# Reshaping a minibinder for an HTH LytTR-type domain-containing protein

The starting design is a 65-residue minibinder that lays two helices across the strands of its target, an HTH LytTR-type domain-containing protein from Eubacteriales.

Target sequence, possibly one domain of the full protein: MKIFVKDKMNLSETEVEIRCKERDTEVEAVLEAVKSVSYTLLGEKENGDKEPVRISRVLYFEAVDRNVFAYTTDNFYRVKRTLYDLEDYLTEKHFVRISKSTIVNLKAVKSVAPEDGRRLKLLLRNGEWIVVSRNYVSDFKTGIGMKEAK

Starting binder sequence: SAEAFLRHLRARAARNVAIYVELLERIEESGSPGAPELYDEVEASLERVPRLFPRREEQMREFFQ

This is the structural model for those sequences.
């Protein structure tokens, strides 16, 4: 299978095209993987407007008080979900709980560095750093495939 | 509460700035910065990342009106 990515500056949204001789089992598996990145949550903006937010664009979720927020590259949205509900919804979609208050999109992590107190800090693709709490470091490493390495 | 959340945002903003300042200082102290792309990326982040937090604070105030 050949994979091509072409930047087009005039697109309003990302497009995916699958070119194949026939729609076989391999093509169906690729299509399902592509569909899974388009899963959405209803996000509320500060002006009260609501819109679907693709979970693939969410860098992390954070709970503060009784509110949960989804952060994208430049914006954030209130979502009417608990972190427990989000963990279930995001099962096997590359999100991992990294503290009592935070779930990170593993695909948004550019790098991992140590932090004091046996914690980690993560560089996200928007340039922001967030912290993995000590009790969640093992789960985070398992999520990125590092726990088995020594 | 809104005030607790704003305090949290400000603390995170300060930590992010401190991380980038420390990275830049280490690059400069080495006397031989890494690839120029790394130096430029750190400088761009020092400009971009602090702008995220005031925007978030403004939006958060609207949520709690």
């Amino acid at each position: 299978m050949k994979i091509f990515v072409k930047d087009k500056m005039n697109l309003s949204e990302t497009e995916v095209e699958i070119r194949c001789k026939e729609r076989d089992t391999e093509v169906e598996a690729v299509l399902e993987a592509v569909k899974s990145v388009s899963y959405t949550l209803l996000g509320e903006k500060e002006n009260g407007d609501k819109e679907p937010v693709r979970i693939s664009r969410v860098l992390y979720f954070e709970a503060v008080d009784r509110n949960v927020f989804a952060y994208t590259t430049d914006n954030f949205y209130r979502v009417k979900r608990t972190l427990y509900d989000l963990e279930d919804y995001l099962t096997e979609k590359h999100f991992v709980r990294i503290s009592k208050s935070t779930i990170v999109n593993l695909k948004a992590v550019k790098s991992v560095a140590p932090e004091d107190g046996r914690r980690l800090k993560l560089l996200l693709r928007n340039g922001e750093w967030i912290v993995v709490s000590r009790n969640y470091v093992s789960d985070f490493k398992t999520g990125i495939g590092m726990k088995e390495a020594k | 509460s809104a005030e607790a959340f704003l305090r949290h945002l400000r603390a995170r903003a300060a930590r992010n700035v401190a991380i980038y300042v420390e990275l830049l200082e280490r690059i400069e102290e080495s006397g031989s910065p890494g690839a120029p792309e790394l130096y430029d990326e750190v400088e761009a982040s020092l400009e971009r990342v602090p702008r995220l937090f005031p925007r978030r604070e403004e939006q958060m105030r609207e949520f709690f009106q």

Along the binder's first helix, F5 rests on target V64 and F69, H8 and R12 engage target E62, and N16, I19 and Y20 gather around target W129. From the second helix, R56 pairs with target E128, M60 covers target F69 and F76, and F63 lies against the target's E44–E46 stretch.

Every structure and binding effect described here is a computed prediction, with no laboratory measurement behind it. Each step makes one or more replacements in the parent, meaning the best design so far.

## 1. F64S

Binder F64, near the end of the second helix, only grazes target N67. Does F64S leave the predicted affinity intact?

No, it drops sharply, and the starting design remains the parent. The variant has no reliable placement on the target. So faint a contact does not explain the loss, though the ring may support the binder's own fold in a way serine cannot.

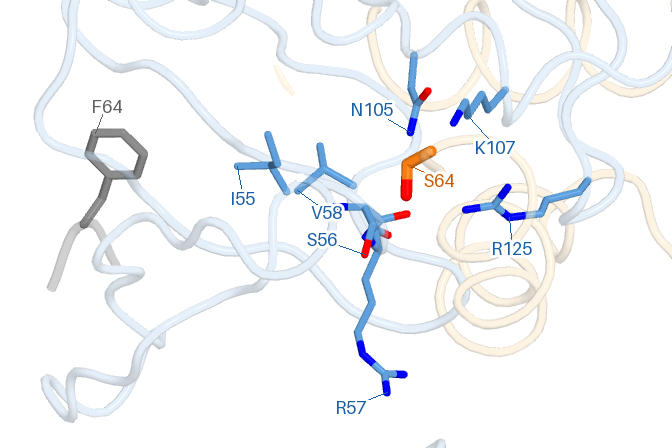
Close-up of F64S, with the old side chain in gray, the new one in orange, and target residues including I55, S56, R57 and V58 in blue. Only one of the repeated predictions is pictured each time, with dashes for its possible hydrogen bonds; only those that persist from model to model count as bonds in the text.

## 2. F5K+L52F+F63L

Binder F5 covers target V64 and F69, binder L52 brushes target T73, D74 and N126, and binder F63 nestles among target E44, K45, E46, F69, F76 and R78. Does F5K+L52F+F63L send predicted binding up, down or nowhere?

Far down, with no convincing bound arrangement. Losing two aromatic rings from the interface is a plausible cause, but this step cannot divide the blame among its replacements.

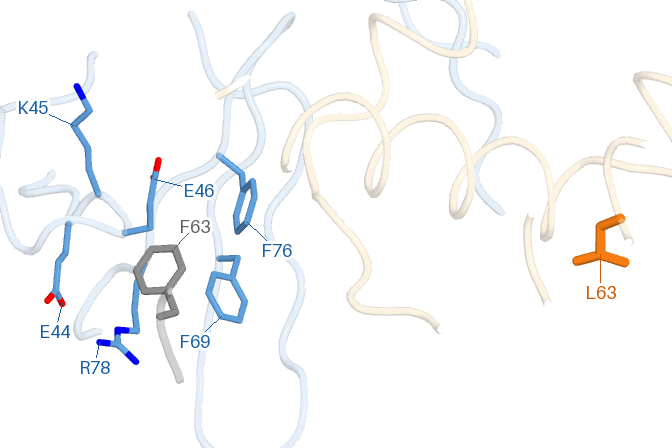
The F63L replacement among target E44, K45, E46, F69, F76 and R78.

## 3. F63L

Now F63L comes alone, changing the ring that sits between the target's E44–E46 stretch and its F69, F76 and R78. Is modelled binding enhanced?

No, it is greatly diminished, and the binder's position becomes uncertain. Leucine is still hydrophobic, so the site seems to ask for more, perhaps the reach and flat face of phenylalanine.

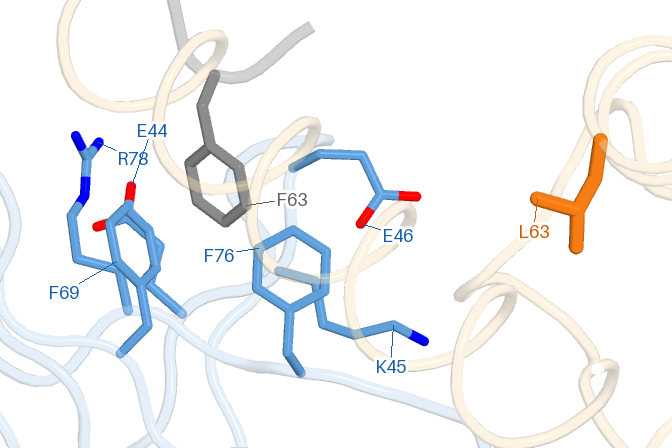
F63L beside target E44–E46, F69, F76 and R78.

## 4. F63R

The target residues around binder F63 include acidic E44 and E46 and basic K45 and R78. Does predicted affinity survive F63R?

No, it falls steeply, and no dependable complex emerges. Arginine could in principle pair with a glutamate, but charged neighbors also offer carbon-rich stems, and the ring probably uses them as a packing surface.

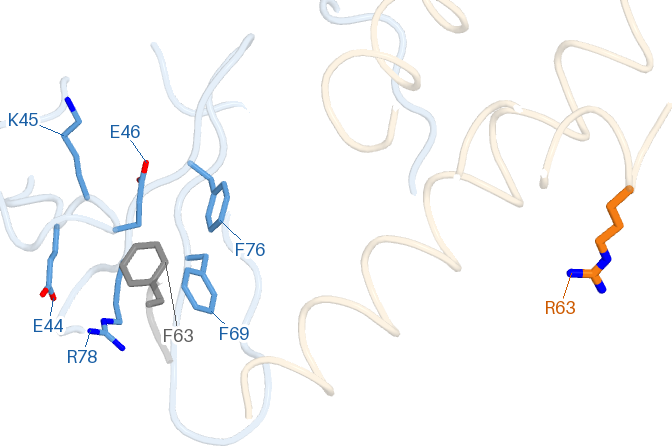
F63R with target E44, K45, E46 and R78, alongside F69 and F76.

## 5. L52T+Q59Y+F63E

On the second helix, L52 skims target T73, D74 and N126, Q59 hydrogen-bonds to target E46 and leans on target F76, and F63 packs against both of Q59's partners. Up, down or flat: where does L52T+Q59Y+F63E take computed binding?

Down, by a wide margin, leaving no trustworthy contacts to inspect. An acid in place of the ring may be repelled by target E44 and E46, although the other replacements could contribute.

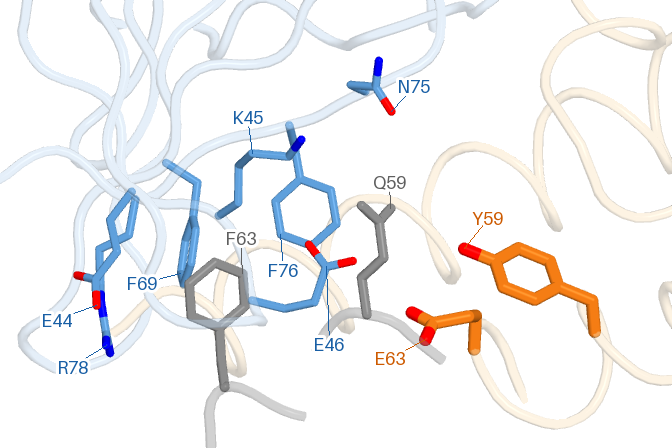
F63E and Q59Y near target E44–E46, N75, F76 and R78.

## 6. I19T

Binder I19, on the first helix, lies against target W129. Does I19T enhance predicted binding?

No, it is essentially unaltered, and the replacement is not kept. T19 still touches the tryptophan, while binder R12 gains packing against target Y60. Threonine branches close to the backbone as isoleucine does, which may preserve enough of the shape.

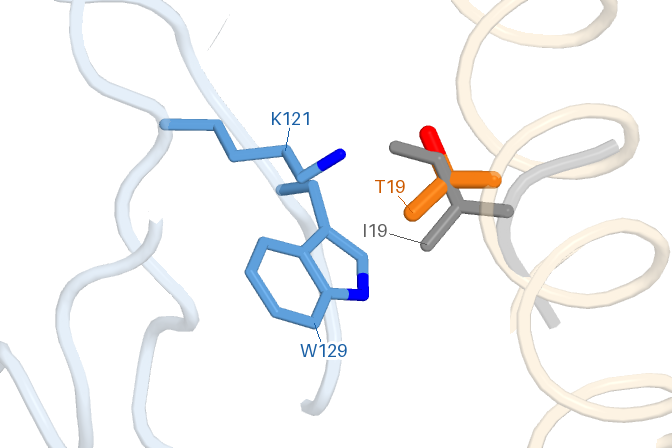
I19T next to target K121 and W129.

## 7. Q59E+F63K+F64Q

Binder Q59 and F63 both contact target E46 and F76, while binder F64 just reaches target N67. Is the expected affinity intact after Q59E+F63K+F64Q?

No, it is much lower, and the binder cannot be placed with confidence. The end of the helix loses both rings. That fits the earlier single replacements at positions 63 and 64, without revealing what Q59E does.

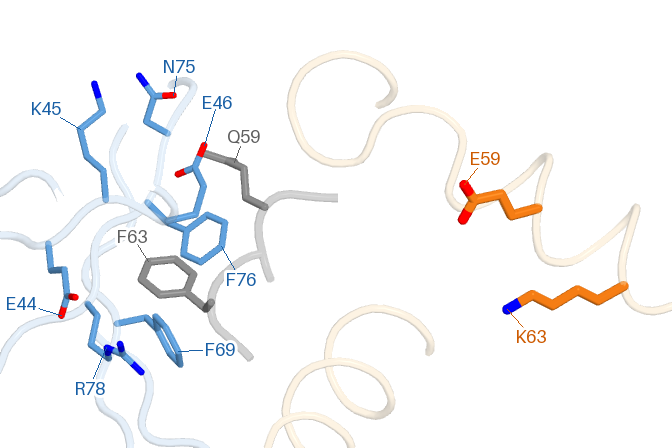
F63K and Q59E facing target E44–E46, F69, N75, F76 and R78.

## 8. R12F

Binder R12, on the first helix, forms salt bridges with target E62 and E128 and a hydrogen bond with target Y60. Is predicted binding up, down or flat with R12F?

Down, heavily, with no well-defined binding mode. A bulky ring that cannot donate hydrogen bonds probably suits this acidic patch poorly, since it could shield the carboxylates from water while giving them no partner.

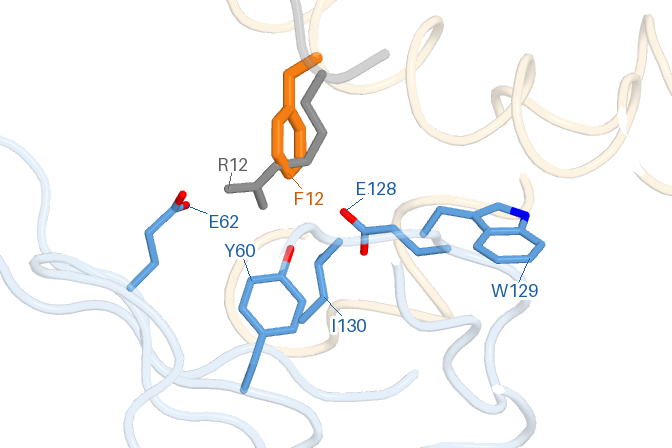
R12F amid target Y60, E62, E128, W129 and I130.

## 9. F5L+R48M+R56T

Binder F5 sits on target V64 and F69, and binder R48 grazes target N126. Binder R56 bridges to target E128, hydrogen-bonds to target Y60 and lies against target Y71 and F76. Is modelled binding enhanced by F5L+R48M+R56T?

No, it is severely diminished, and the bound geometry is unresolved. Threonine has neither arginine's length nor its charge, making R56T a reasonable suspect, but its effect is not isolated.

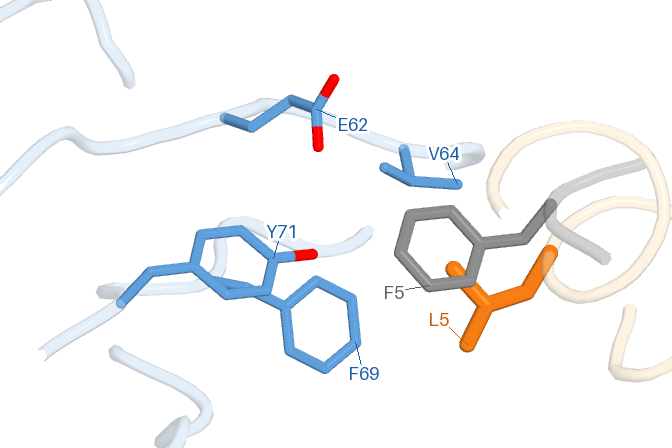
F5L with target E62, V64, F69 and Y71.

## 10. H8L

Binder H8, on the first helix, both presses against target E62 and hydrogen-bonds to it. Does H8L preserve the computed affinity?

No, the loss is large, and no credible docking remains. Leucine supplies similar bulk without a polar group, suggesting that the hydrogen bond is an important part of what histidine offers.

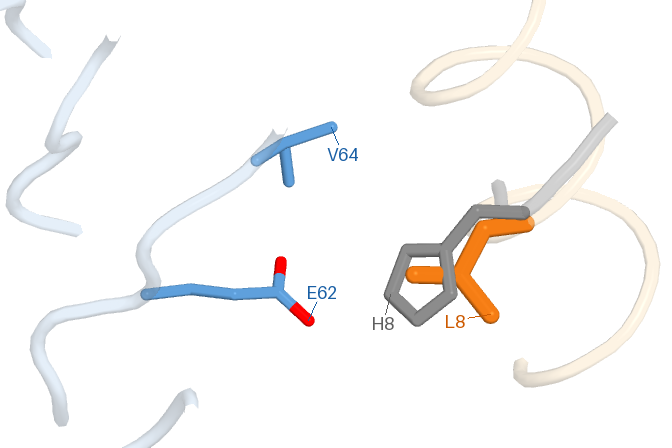
H8L beside target E62 and V64.

## 11. R12E+R48K+R56A

Binder R12 and R56 share target E128 and Y60 as partners, with R12 also reaching target E62. Binder R48 lightly touches target N126. Does predicted binding rise, fall or stay flat with R12E+R48K+R56A?

It falls a long way, without a settled pose, so the parent is still the starting design. The likely trouble is their combined effect on the target's acidic patch, which loses positive partners and gains a negative neighbor.

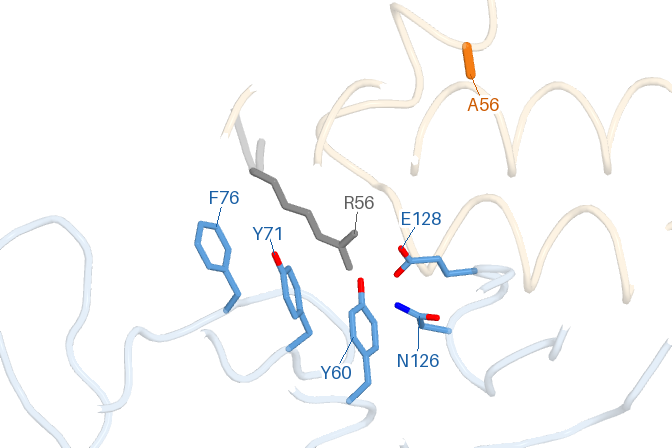
R56A with target Y60, Y71, F76, N126 and E128.

## 12. F5V

Binder F5, early in the first helix, meets the hydrophobic pair of target V64 and F69. Is predicted binding enhanced by F5V?

Yes, greatly, and this variant becomes the parent. V5 keeps both partners, while binder A4 now packs against target D65 and binder H8 against target V64. The smaller side chain may let the helix settle closer to the target, bringing its neighbors into contact.

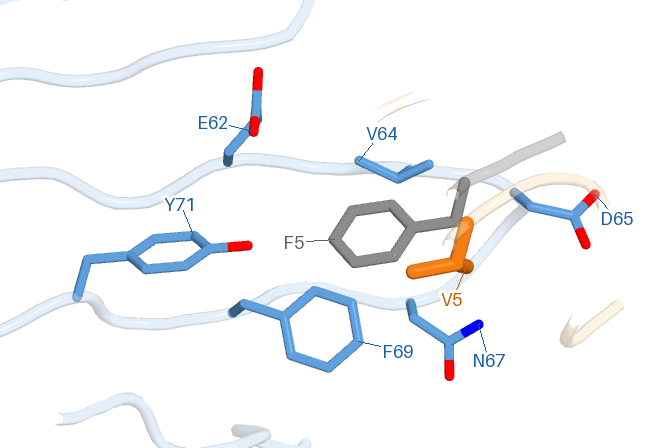
F5V among target E62, V64, D65, N67, F69 and Y71.

## 13. L23Q

In the new parent, L23 of the first helix rests on target W129. Does L23Q leave modelled affinity intact?

No, it drops, and the replacement is set aside. Q23 makes only glancing contact with the tryptophan. A polar amide is probably a poorer cover for that broad ring than leucine's hydrocarbon branches.

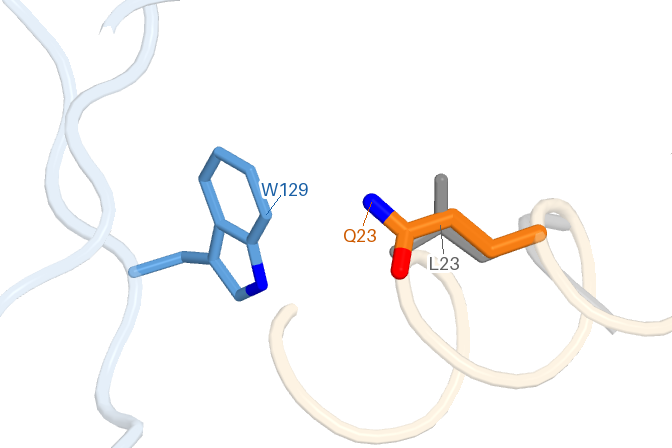
L23Q next to target W129.

## 14. F63Y

The parent's F63 fits against target E44, K45, E46, F76 and R78. Up, down or flat: how does F63Y affect predicted binding?

Sharply down. Yet Y63 keeps those neighbors and adds a hydrogen bond to the backbone of target E44, so the contacts do not explain the result. One possibility is that accommodating the hydroxyl and stripping away its water costs more than the bond repays.

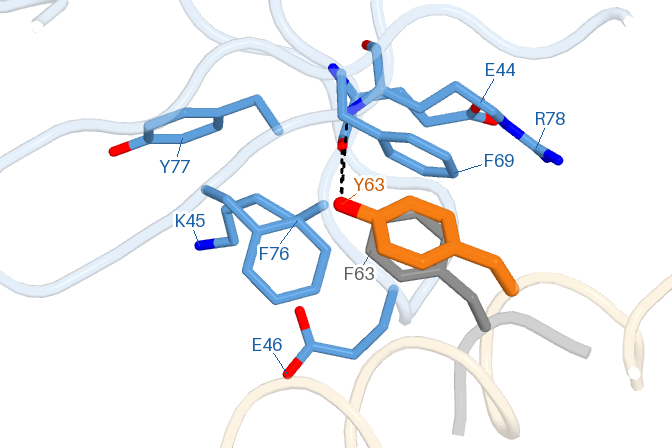
F63Y with target E44–E46, F69, F76, Y77 and R78.

## 15. R15Q+P54A+Q59G

In the parent, neither R15 on the first helix nor P54 on the second holds a lasting target contact. Binder Q59 hydrogen-bonds to target E46 and packs against it and target F76. Does R15Q+P54A+Q59G enhance computed binding?

Yes, it does, and all three replacements pass into the parent. Q15 brushes target V131, and G59 scarcely reaches target E46 and F76. Binder R12 trades its hydrogen bond to target Y60 for one to the backbone of target W129, and binder R56 leaves target F76. Replacing proline may ease the second helix, but no single replacement can be credited.

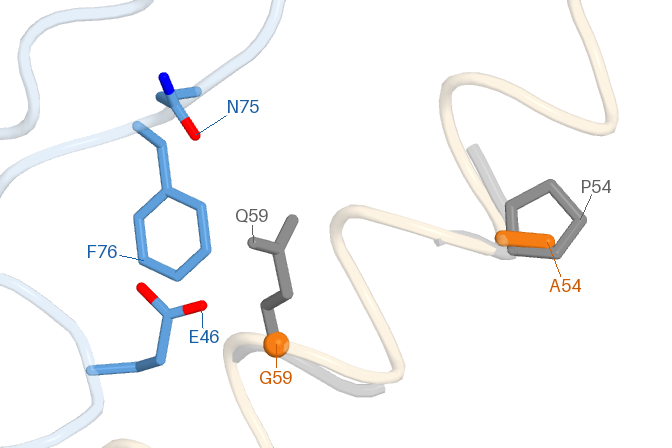
Q59G and P54A with target E46, N75 and F76.

## 16. R12N

Binder R12 now bridges target E62 and E128 and bonds to the backbone of target W129. Does predicted affinity hold with R12N?

Yes, it is about the same, and the parent stays. N12 hydrogen-bonds to target E62, and binder M60 gains contact with target Y71. Together with R12F, tested in an earlier parent, this suggests that hydrogen bonding matters more here than positive charge.

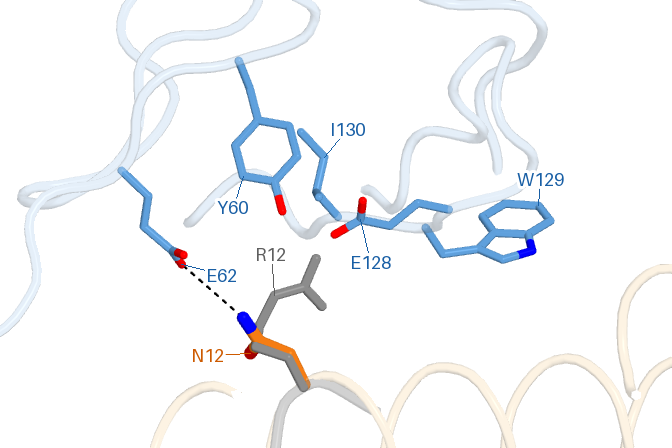
R12N among target Y60, E62, E128, W129 and I130.

## 17. E62L

The binder's own E62, on the second helix, touches target E46, putting like charges close together. Is expected binding up, down or flat after E62L?

Flat, so the replacement is not carried forward. L62 still packs against target E46, and binder M60 picks up target Y71. The repulsion may be mild to begin with, perhaps because water screens it.

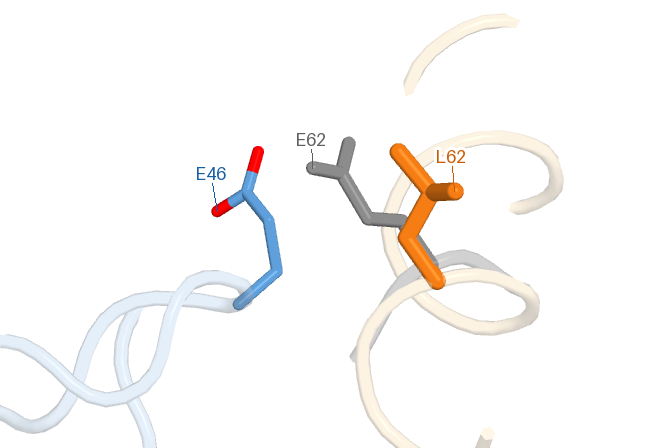
Binder E62L beside target E46.

## 18. S1G+R12N+G34D

Binder S1, in the opening loop, bonds through its backbone to target D65. Binder R12 engages target E62, E128 and W129, while G34 on the second helix has no persistent target contact. Is predicted binding enhanced by S1G+R12N+G34D?

No, it is essentially unchanged, and the parent stands. G1 keeps the backbone bond, which needs no side chain, and D34 finds no steady partner. Binder N12 again bonds to target E62 and binder M60 reaches target Y71, consistent with R12N alone.

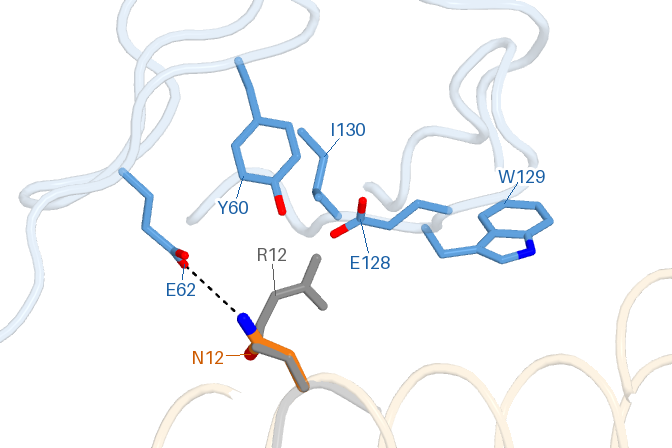
The R12N replacement with target Y60, E62 and E128–I130.

## The resulting design

The best design is the parent from step 15, carrying F5V+R15Q+P54A+Q59G. It is predicted to bind far better than the start, and its interface is modelled with confidence.

Final binder sequence: SAEAVLRHLRARAAQNVAIYVELLERIEESGSPGAPELYDEVEASLERVPRLFARREEGMREFFQ

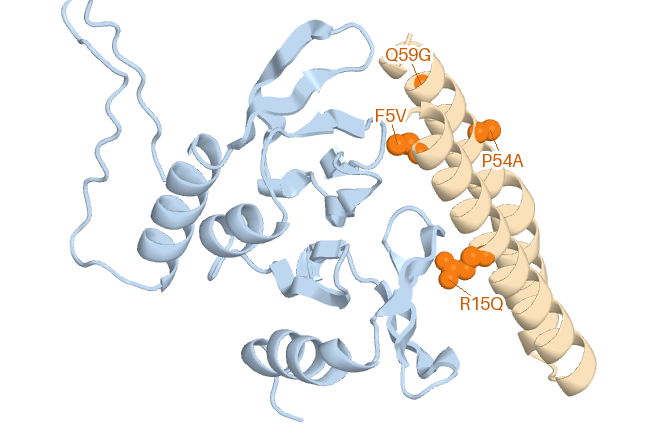
The whole final complex, with the target in pale blue, the binder in pale orange and side chains that differ from the start as orange spheres.

## What this target wants from a binder

The predictions favor closely fitted hydrophobic side chains. Binder position 5 does best with compact valine against target V64 and F69. Position 63 favors phenylalanine beside target E44–E46 and R78, since leucine, arginine and even tyrosine each fare far worse. Binder F64, which ends up against target F69, is worth keeping too. Over target W129, leucine is preferred to glutamine at binder position 23, whereas position 19 tolerates threonine.

Around target E62 and E128, the predictions favor hydrogen-bond donors: histidine at binder position 8 and arginine or asparagine at 12. Binder R56 looks useful, though it is only replaced in combination. Binder N16 and Y20 bond to the target's backbone at W129 and G127 and remain untested.

The changes to avoid, by these predictions, are hydrophobic replacements facing that acidic patch and removal of the rings at the end of the second helix. An added hydrogen bond or a removed charge clash does not by itself promise better modelled binding.